User: The target is a dATP/dGTP diphosphohydrolase N-terminal domain-containing protein.

Target sequence: MSLVFAGSYSEITPDQYATPEASLEGRKVGKLPMNLVVEGFPRLKRELARMMQWAAEVKGYLPHDWKKMTVEQFKEAQHRHESKRLLDGPLDDESNLMHLVHEAFNAMAAAEVALTEEAGPR

Starting minibinder: MSEKERRRALWIEILEFAQSALSAAIEELKKTGSEEVKEILEAIIGALTIIINVLEEAIEASQ

Folding the sequences together gives this model.
């Protein structure tokens, strides 16, 4: 038996979020379409899981070790993957994943760490 | 440099390399004939777009 989760996602466009909250105040809690975020990226999530598995098995990282890293470390990793992608092609020869999966992870992780330091989003 | 300025500068740096990766994902999407790669790239583009929007709002709110 295989347990297959068919990713459930709604069709979305970025302009659905382009309502008039350009003002710096008044962002309404609970109006965010969280299911679009949770359900919207199943392929990337699978690739990120492969990356995290590789990081644990090959690089020796513990779960959630990235939360202890600094934005500068993510920036350095980002530049390294960007460089290799431009010079050598789209696949990272260590992980056999697209460099862009690593680059997306670095941006996501850096943003999470930096925003956590601000003591929460508004 | 103040802590407020340092934090804002850090968010701008992250925004810059998120935007660079977004541009690269769009370019790669145009080149690939693989449906599996296209789906991964579309997910990357979607996630980076959200991150960029969040960072832009944080940068705006900090000023």
């Amino acid at each position: 038996m295989s347990l297959v989760f068919a990713g459930s996602y709604s069709e979305i466009t970025p302009d659905q979020y382009a309502t008039p909250e350009a003002s710096l105040e008044g962002r309404k809690v609970g109006k965010l379409p969280m299911n679009l975020v949770v359900e919207g990226f199943p392929r990337l999530k699978r690739e990120l899981a492969r990356m995290m598995q590789w990081a644990a098995e090959v690089k020796g990282y513990l779960p959630h070790d990235w939360k202890k890293m600094t934005v500068e470390q993510f920036k350095e990793a980002q530049h390294r993957h960007e460089s290799k992608r431009l010079l050598d092609g789209p696949l990272d020869d260590e992980s056999n994943l697209m460099h862009l999966v690593h680059e997306a992870f670095n941006a996501m992780a850096a943003a999470e760490v930096a925003l956590t330091e601000e003591a929460g989003p508004r | 440099m103040s802590e407020k300025e340092r934090r804002r500068a850090l968010w701008i740096e992250i925004l810059e390399f998120a935007q660079s990766a977004l541009s690269a994902a769009i370019e790669e999407l145009k080149k690939t004939g693989s449906e599996e790669v296209k789906e991964i790239l579309e997910a990357i583009i979607g996630a980076l777009t959200i991150i960029i929007n969040v960072l832009e709002e944080a940068i705006e709110a900090s000023q």

Expert: All structures and binding effects here are computational predictions, with no experimental measurements behind them.

User: What happens if the binder takes Ile14 to Phe and Gly46 to Ile?

Expert: Predicted binding is much weaker. Ile14, in helix 1, rests against the target's Val71, Ala110 and Ala111, while Gly46, in helix 2, grazes target Phe41. The mutant cannot be placed reliably on the target. Added bulk may crowd the interface, but either mutation could be responsible. The start remains the working design.

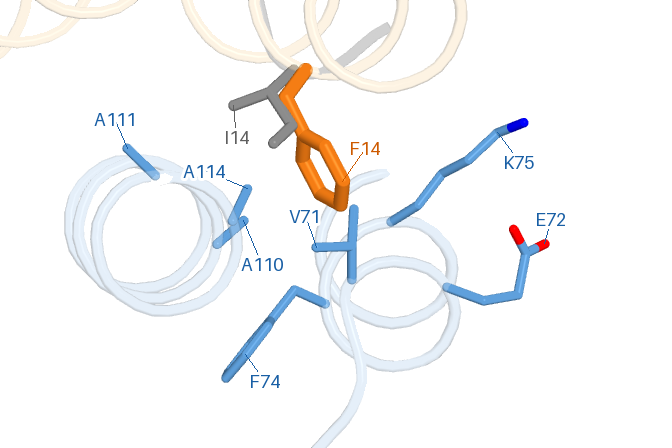
Ile14 to Phe is overlaid on the earlier pose, with the old side chain gray, the new one orange, and target residues including Val71, Ala110 and Ala111 blue. Dashes in these pictures mark polar contacts in a single prediction; the discussion ignores those that don't recur across predictions.

User: What about Ile51 to Met?

Expert: This design underperforms in silico and is dropped. Ile51, in helix 2, touches target Met108. The longer methionine may fit poorly there, though no dependable model of the complex shows how.

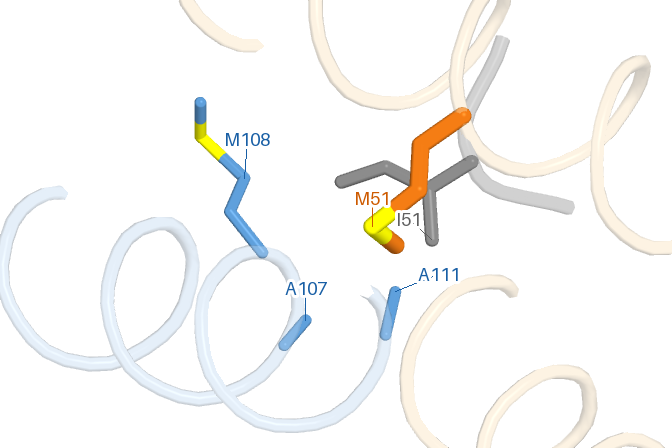
Ile51 to Met is shown beside target Ala107, Met108 and Ala111.

User: And Ile14 to Leu with Glu39 to Arg?

Expert: The design is predicted to bind far more weakly, so neither mutation stays. Glu39, in helix 2, forms a salt bridge with target Arg43, and arginine would plausibly turn attraction into repulsion. Leucine also reshapes the side chain facing target Val71 and Ala110. The new binding arrangement is uncertain, and the effects cannot be separated.

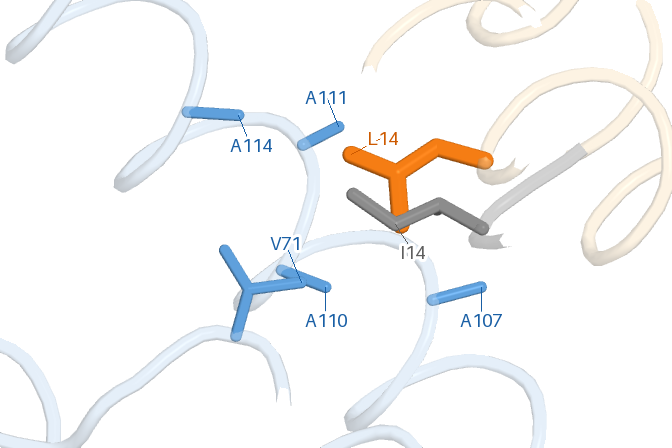
Ile14 to Leu appears with target Val71, Ala110 and Ala111.

User: How do Leu10 to Thr and Ile51 to Val fare?

Expert: Predicted binding is greatly improved, and this becomes the working design. Thr10, in helix 1, meets target Val71 as leucine does, and Val51 keeps the contact with target Met108. The partners are the same, so they do not explain the gain. Smaller side chains may let the helices settle better, but neither mutation earns the credit alone.

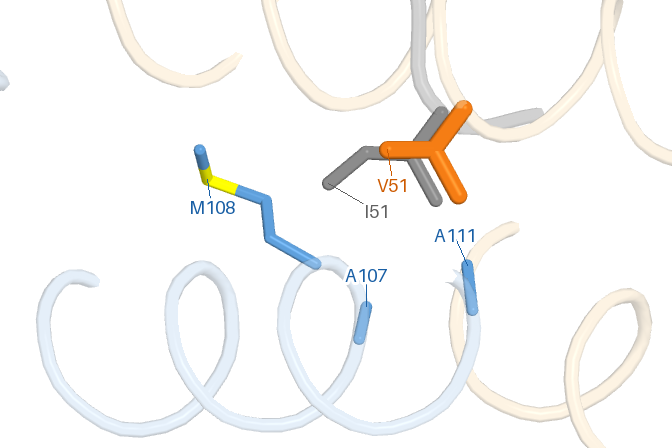
Ile51 to Val is drawn near target Ala107, Met108 and Ala111.

User: What do Ile14 to Ala and Phe17 to Met do?

Expert: Together they outperform the working design in silico, and both are carried forward. Ala14 retains only target Ala110 among isoleucine's partners. Met17, a turn along helix 1, preserves phenylalanine's contacts with target Lys75, Gln78 and Ala107, including a backbone hydrogen bond to Gln78, and adds Phe74, Asn106 and Ala110. Flexible methionine may be using room that alanine frees.

Elsewhere, binder Ala21, Glu28 and Val37 now reach target Glu103, Leu100 and Met98, respectively. Binder Ser20 loses its hydrogen bond to target Glu82, and Val51 leaves target Met108.

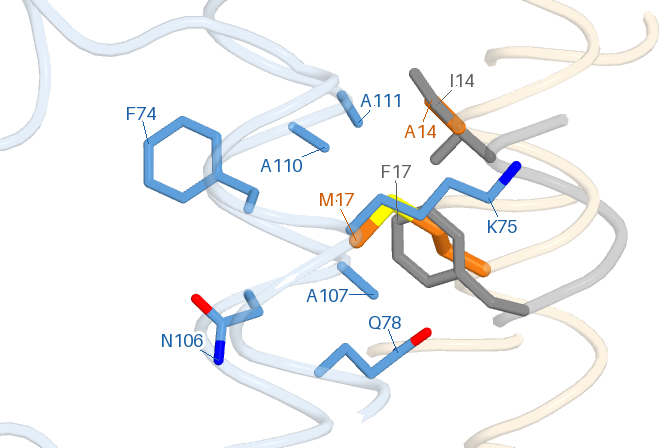
Phe17 to Met and Ile14 to Ala are shown with target Phe74, Lys75, Gln78, Asn106, Ala107 and Ala110.

User: How about Trp11 to Val with Lys38 to Tyr?

Expert: Predicted binding is sharply reduced, and the pair is discarded. Trp11, in helix 1, lies against target Ala114, Leu115 and Glu118 and hydrogen-bonds to the Ala114 backbone. Lys38, in helix 2, has no lasting target contact. Losing the large ring is therefore the likelier cause, although the mutant's placement is too uncertain to tell.

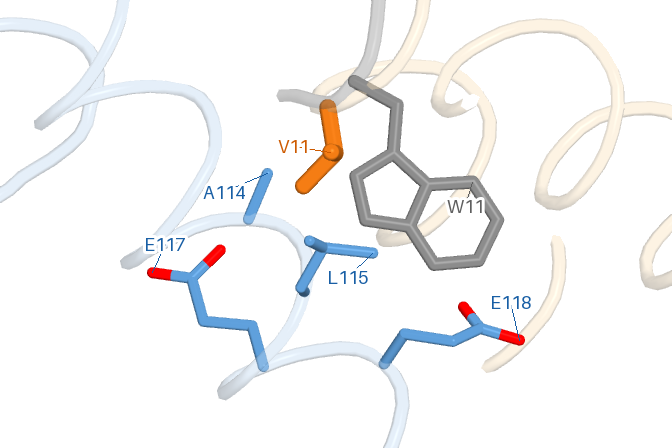
Trp11 to Val appears beside target Ala114, Leu115 and Glu118.

User: What comes of Ala14 to Tyr and Lys30 to Met?

Expert: This design is predicted to bind much worse and is set aside. Tyr14 reaches target Val71 and Phe74 as well as Ala110, but the binder shifts. Trp11 loses its hydrogen bond and Met17 leaves target Ala107 and Ala110, even as binder Val51 and Val54 gain contacts. Position 30, in helix 1, has no steady partner before or after, which suggests that the tyrosine displaces its neighbors.

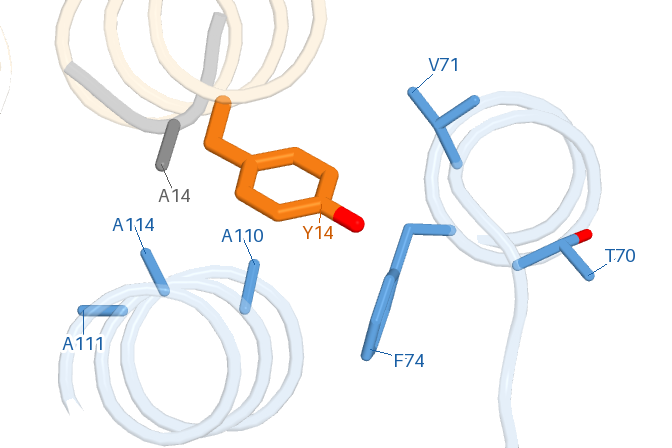
Ala14 to Tyr is drawn with target Val71, Phe74 and Ala110.

User: And Ile26 to Thr?

Expert: Predicted binding is essentially unchanged, and the working design keeps Ile26. Neither side chain at this helix 1 position consistently touches the target, which fits the result.

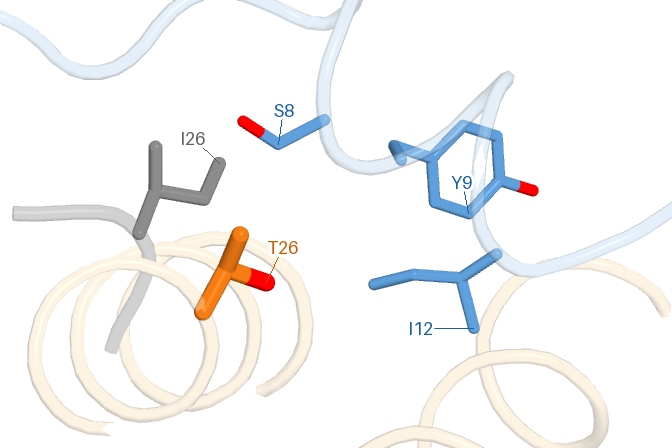
Ile26 to Thr is shown with target Ser8, Tyr9 and Ile12.

User: What does Ile40 to Tyr do?

Expert: It underperforms badly in silico, so Ile40 stays. This helix 2 isoleucine sits against target Glu47 and Met98. Tyrosine keeps both and adds a hydrogen bond to Glu47, yet the binder moves and its Ile44 parts from target Leu44. The new bond apparently cannot make up for the packing disturbed by the ring.

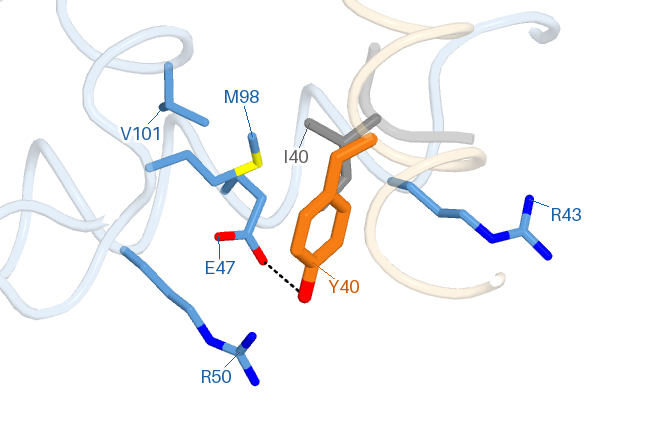
Ile40 to Tyr appears near target Glu47, Met98 and Val101.

User: What about Glu42 to Phe?

Expert: The design is predicted to bind about equally well and is not adopted. Glu42, in helix 2, has no stable partner, whereas phenylalanine reaches target Tyr9. That aromatic contact seems to add little.

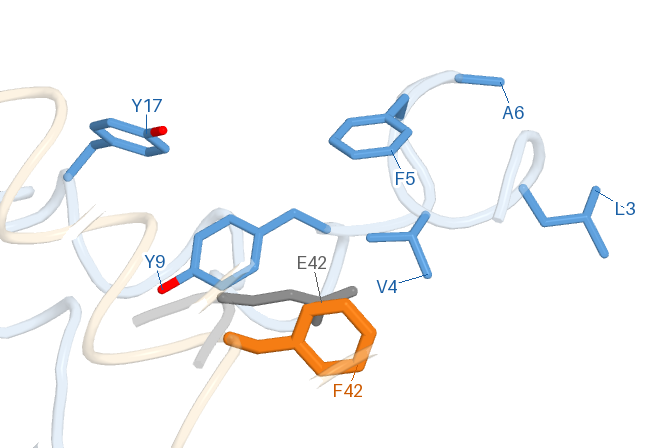
Glu42 to Phe is drawn with target Phe5, Tyr9 and Tyr17.

User: How does Glu28 to Tyr with Thr49 to Val compare?

Expert: Predicted binding is weaker, and the working design stands. Tyr28, in helix 1, keeps glutamate's contact with target Leu100 and adds Arg85, while position 49, in helix 2, stays unengaged. Binder Leu48 loses touch with target Ala104, which may contribute, but the decline cannot be assigned to either mutation.

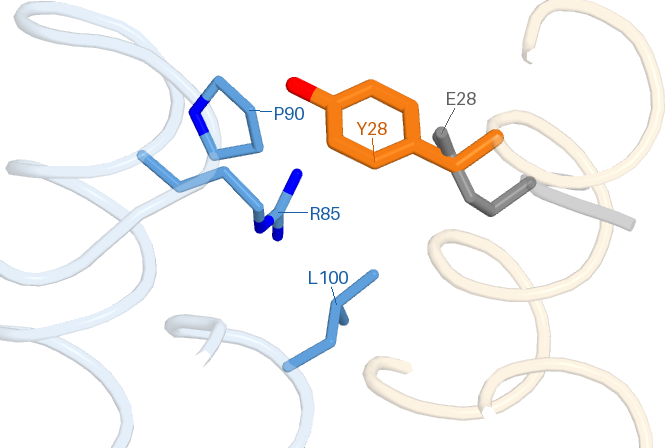
Glu28 to Tyr is shown beside target Arg85, Pro90 and Leu100.

User: And Ala43 to Glu?

Expert: It is predicted to bind more tightly and becomes the working design. Ala43, in helix 2, simply touches target Leu44. Glutamate lies against target Phe41 and Arg43, forms a salt bridge with that arginine, and hydrogen-bonds to the backbone of target Arg43 and Leu44. A carboxylate suits both the positive charge and the backbone NH groups, probably outweighing the lost contact between binder Leu41 and target Met98.

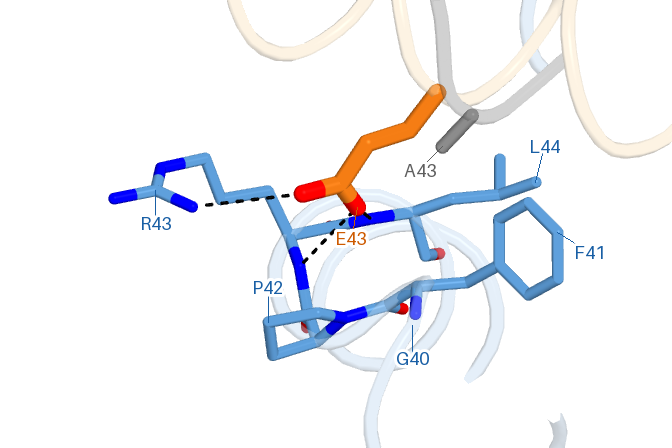
Ala43 to Glu appears with target Phe41, Arg43 and Leu44.

User: What happens with Trp11 to Tyr and Glu43 to Met?

Expert: Predicted binding is greatly reduced, so neither is kept. Tyr11 still meets target Ala114 and Leu115 but lacks tryptophan's hydrogen bond. Met43 touches target Phe41, Pro42 and Arg43 without glutamate's salt bridge or hydrogen bonds. Polar interactions vanish at both sites, and this design alone cannot show which loss matters.

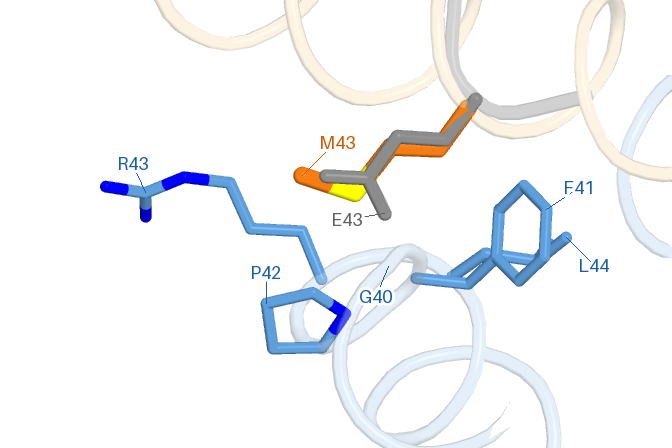
Glu43 to Met is drawn near target Phe41, Pro42 and Arg43.

User: How about Glu43 to Asp?

Expert: It performs about the same in silico, and Glu43 remains. Although shorter, aspartate preserves the salt bridge to target Arg43 and the hydrogen bonds to the target backbone. The carboxylate appears to matter more than side-chain length.

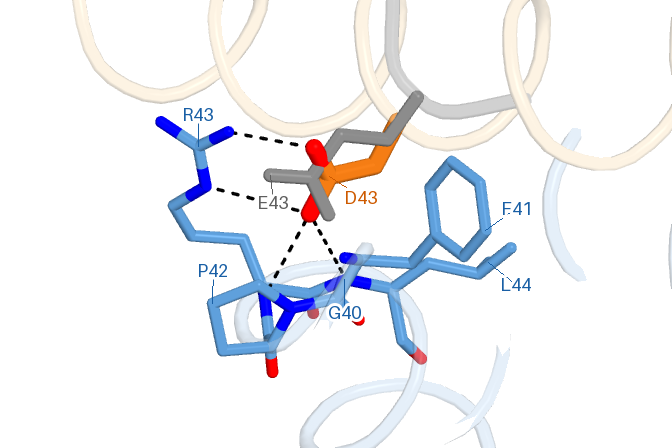
Glu43 to Asp is shown with target Phe41, Arg43 and Leu44.

User: What does Ala18 to Tyr do?

Expert: The design is predicted to bind far worse and is rejected. Ala18, in helix 1, only brushes target Ala107. The mutant has no trustworthy bound arrangement, but a reasonable inference is that the gap is too narrow for a ring.

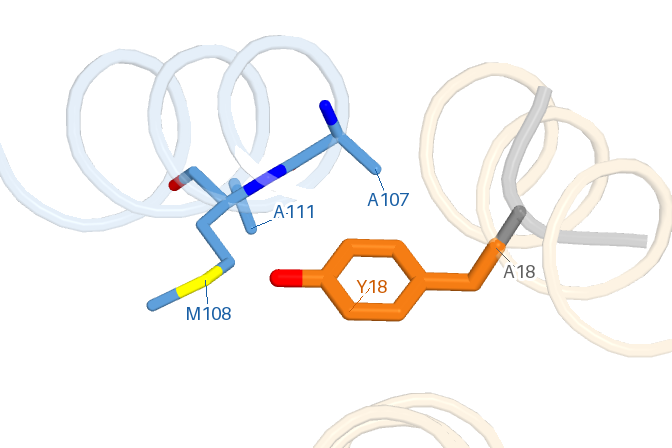
Ala18 to Tyr appears beside target Ala107, Met108 and Ala111.

User: And Trp11 to Tyr with Ile26 to Thr?

Expert: Predicted binding is about unchanged, leaving the working design in place. Tyr11 holds on to target Ala114 and Leu115 without the hydrogen bond, and Thr26 has no steady contact. Since Ile26 to Thr is neutral alone, tyrosine seems an adequate substitute. That points to Glu43 to Met as the main liability in the earlier pair.

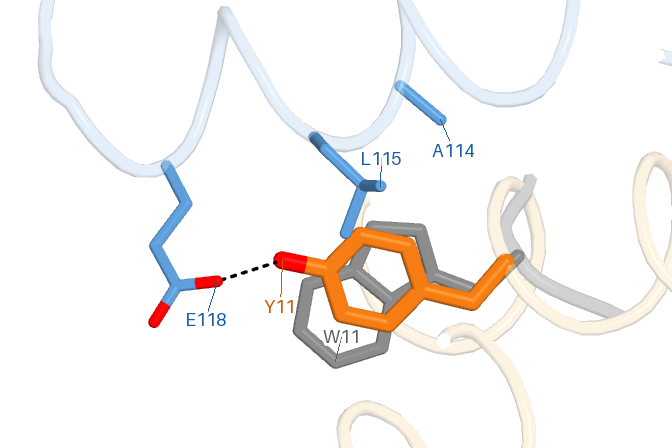
Trp11 to Tyr is drawn with target Ala114, Leu115 and Glu118.

User: Which design is best overall, and what does this target want?

Expert: The best carries Leu10 to Thr, Ile14 to Ala, Phe17 to Met, Ala43 to Glu and Ile51 to Val, and its predicted binding is much stronger than the start's.

Final sequence: MSEKERRRATWIEALEMAQSALSAAIEELKKTGSEEVKEILEEIIGALTIVINVLEEAIEASQ

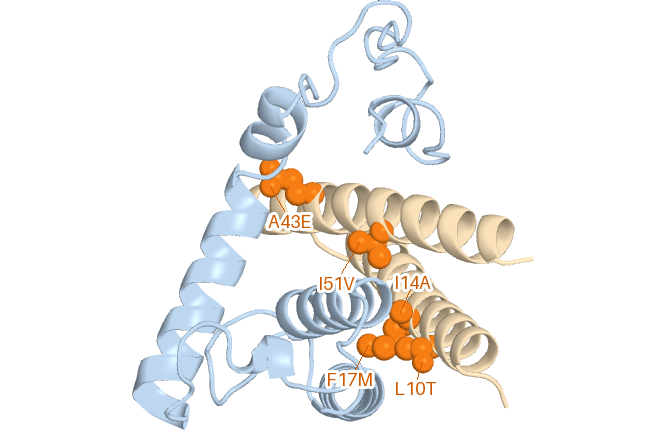
The final complex shows the target in pale blue and the binder in pale orange, with side chains that differ from the start as orange spheres.

On binder helix 1, the predictions favor an aromatic residue at 11 against target Ala114 and Leu115, and a small residue at 14 paired with methionine at 17, which reaches target Phe74, Gln78 and Ala107. They also favor compact Thr10 and Val51 as a pair.

On helix 2, they favor an acidic side chain at 43 for target Arg43 and the adjoining backbone. The best design also retains Glu39 beside that arginine, Ile40 against target Met98, Ile44 among target Leu44, Leu100, Val101 and Ala104, and Ala47 and Ile50 against target Phe41.

The tested changes at binder positions 26 and 42 matter little. The predictions argue against bulky rings at 18 and 40 and a longer side chain at 51. Less directly, from paired mutations, they disfavor rings at 14, a small residue at 11, a positive charge at 39 and loss of the carboxylate at 43.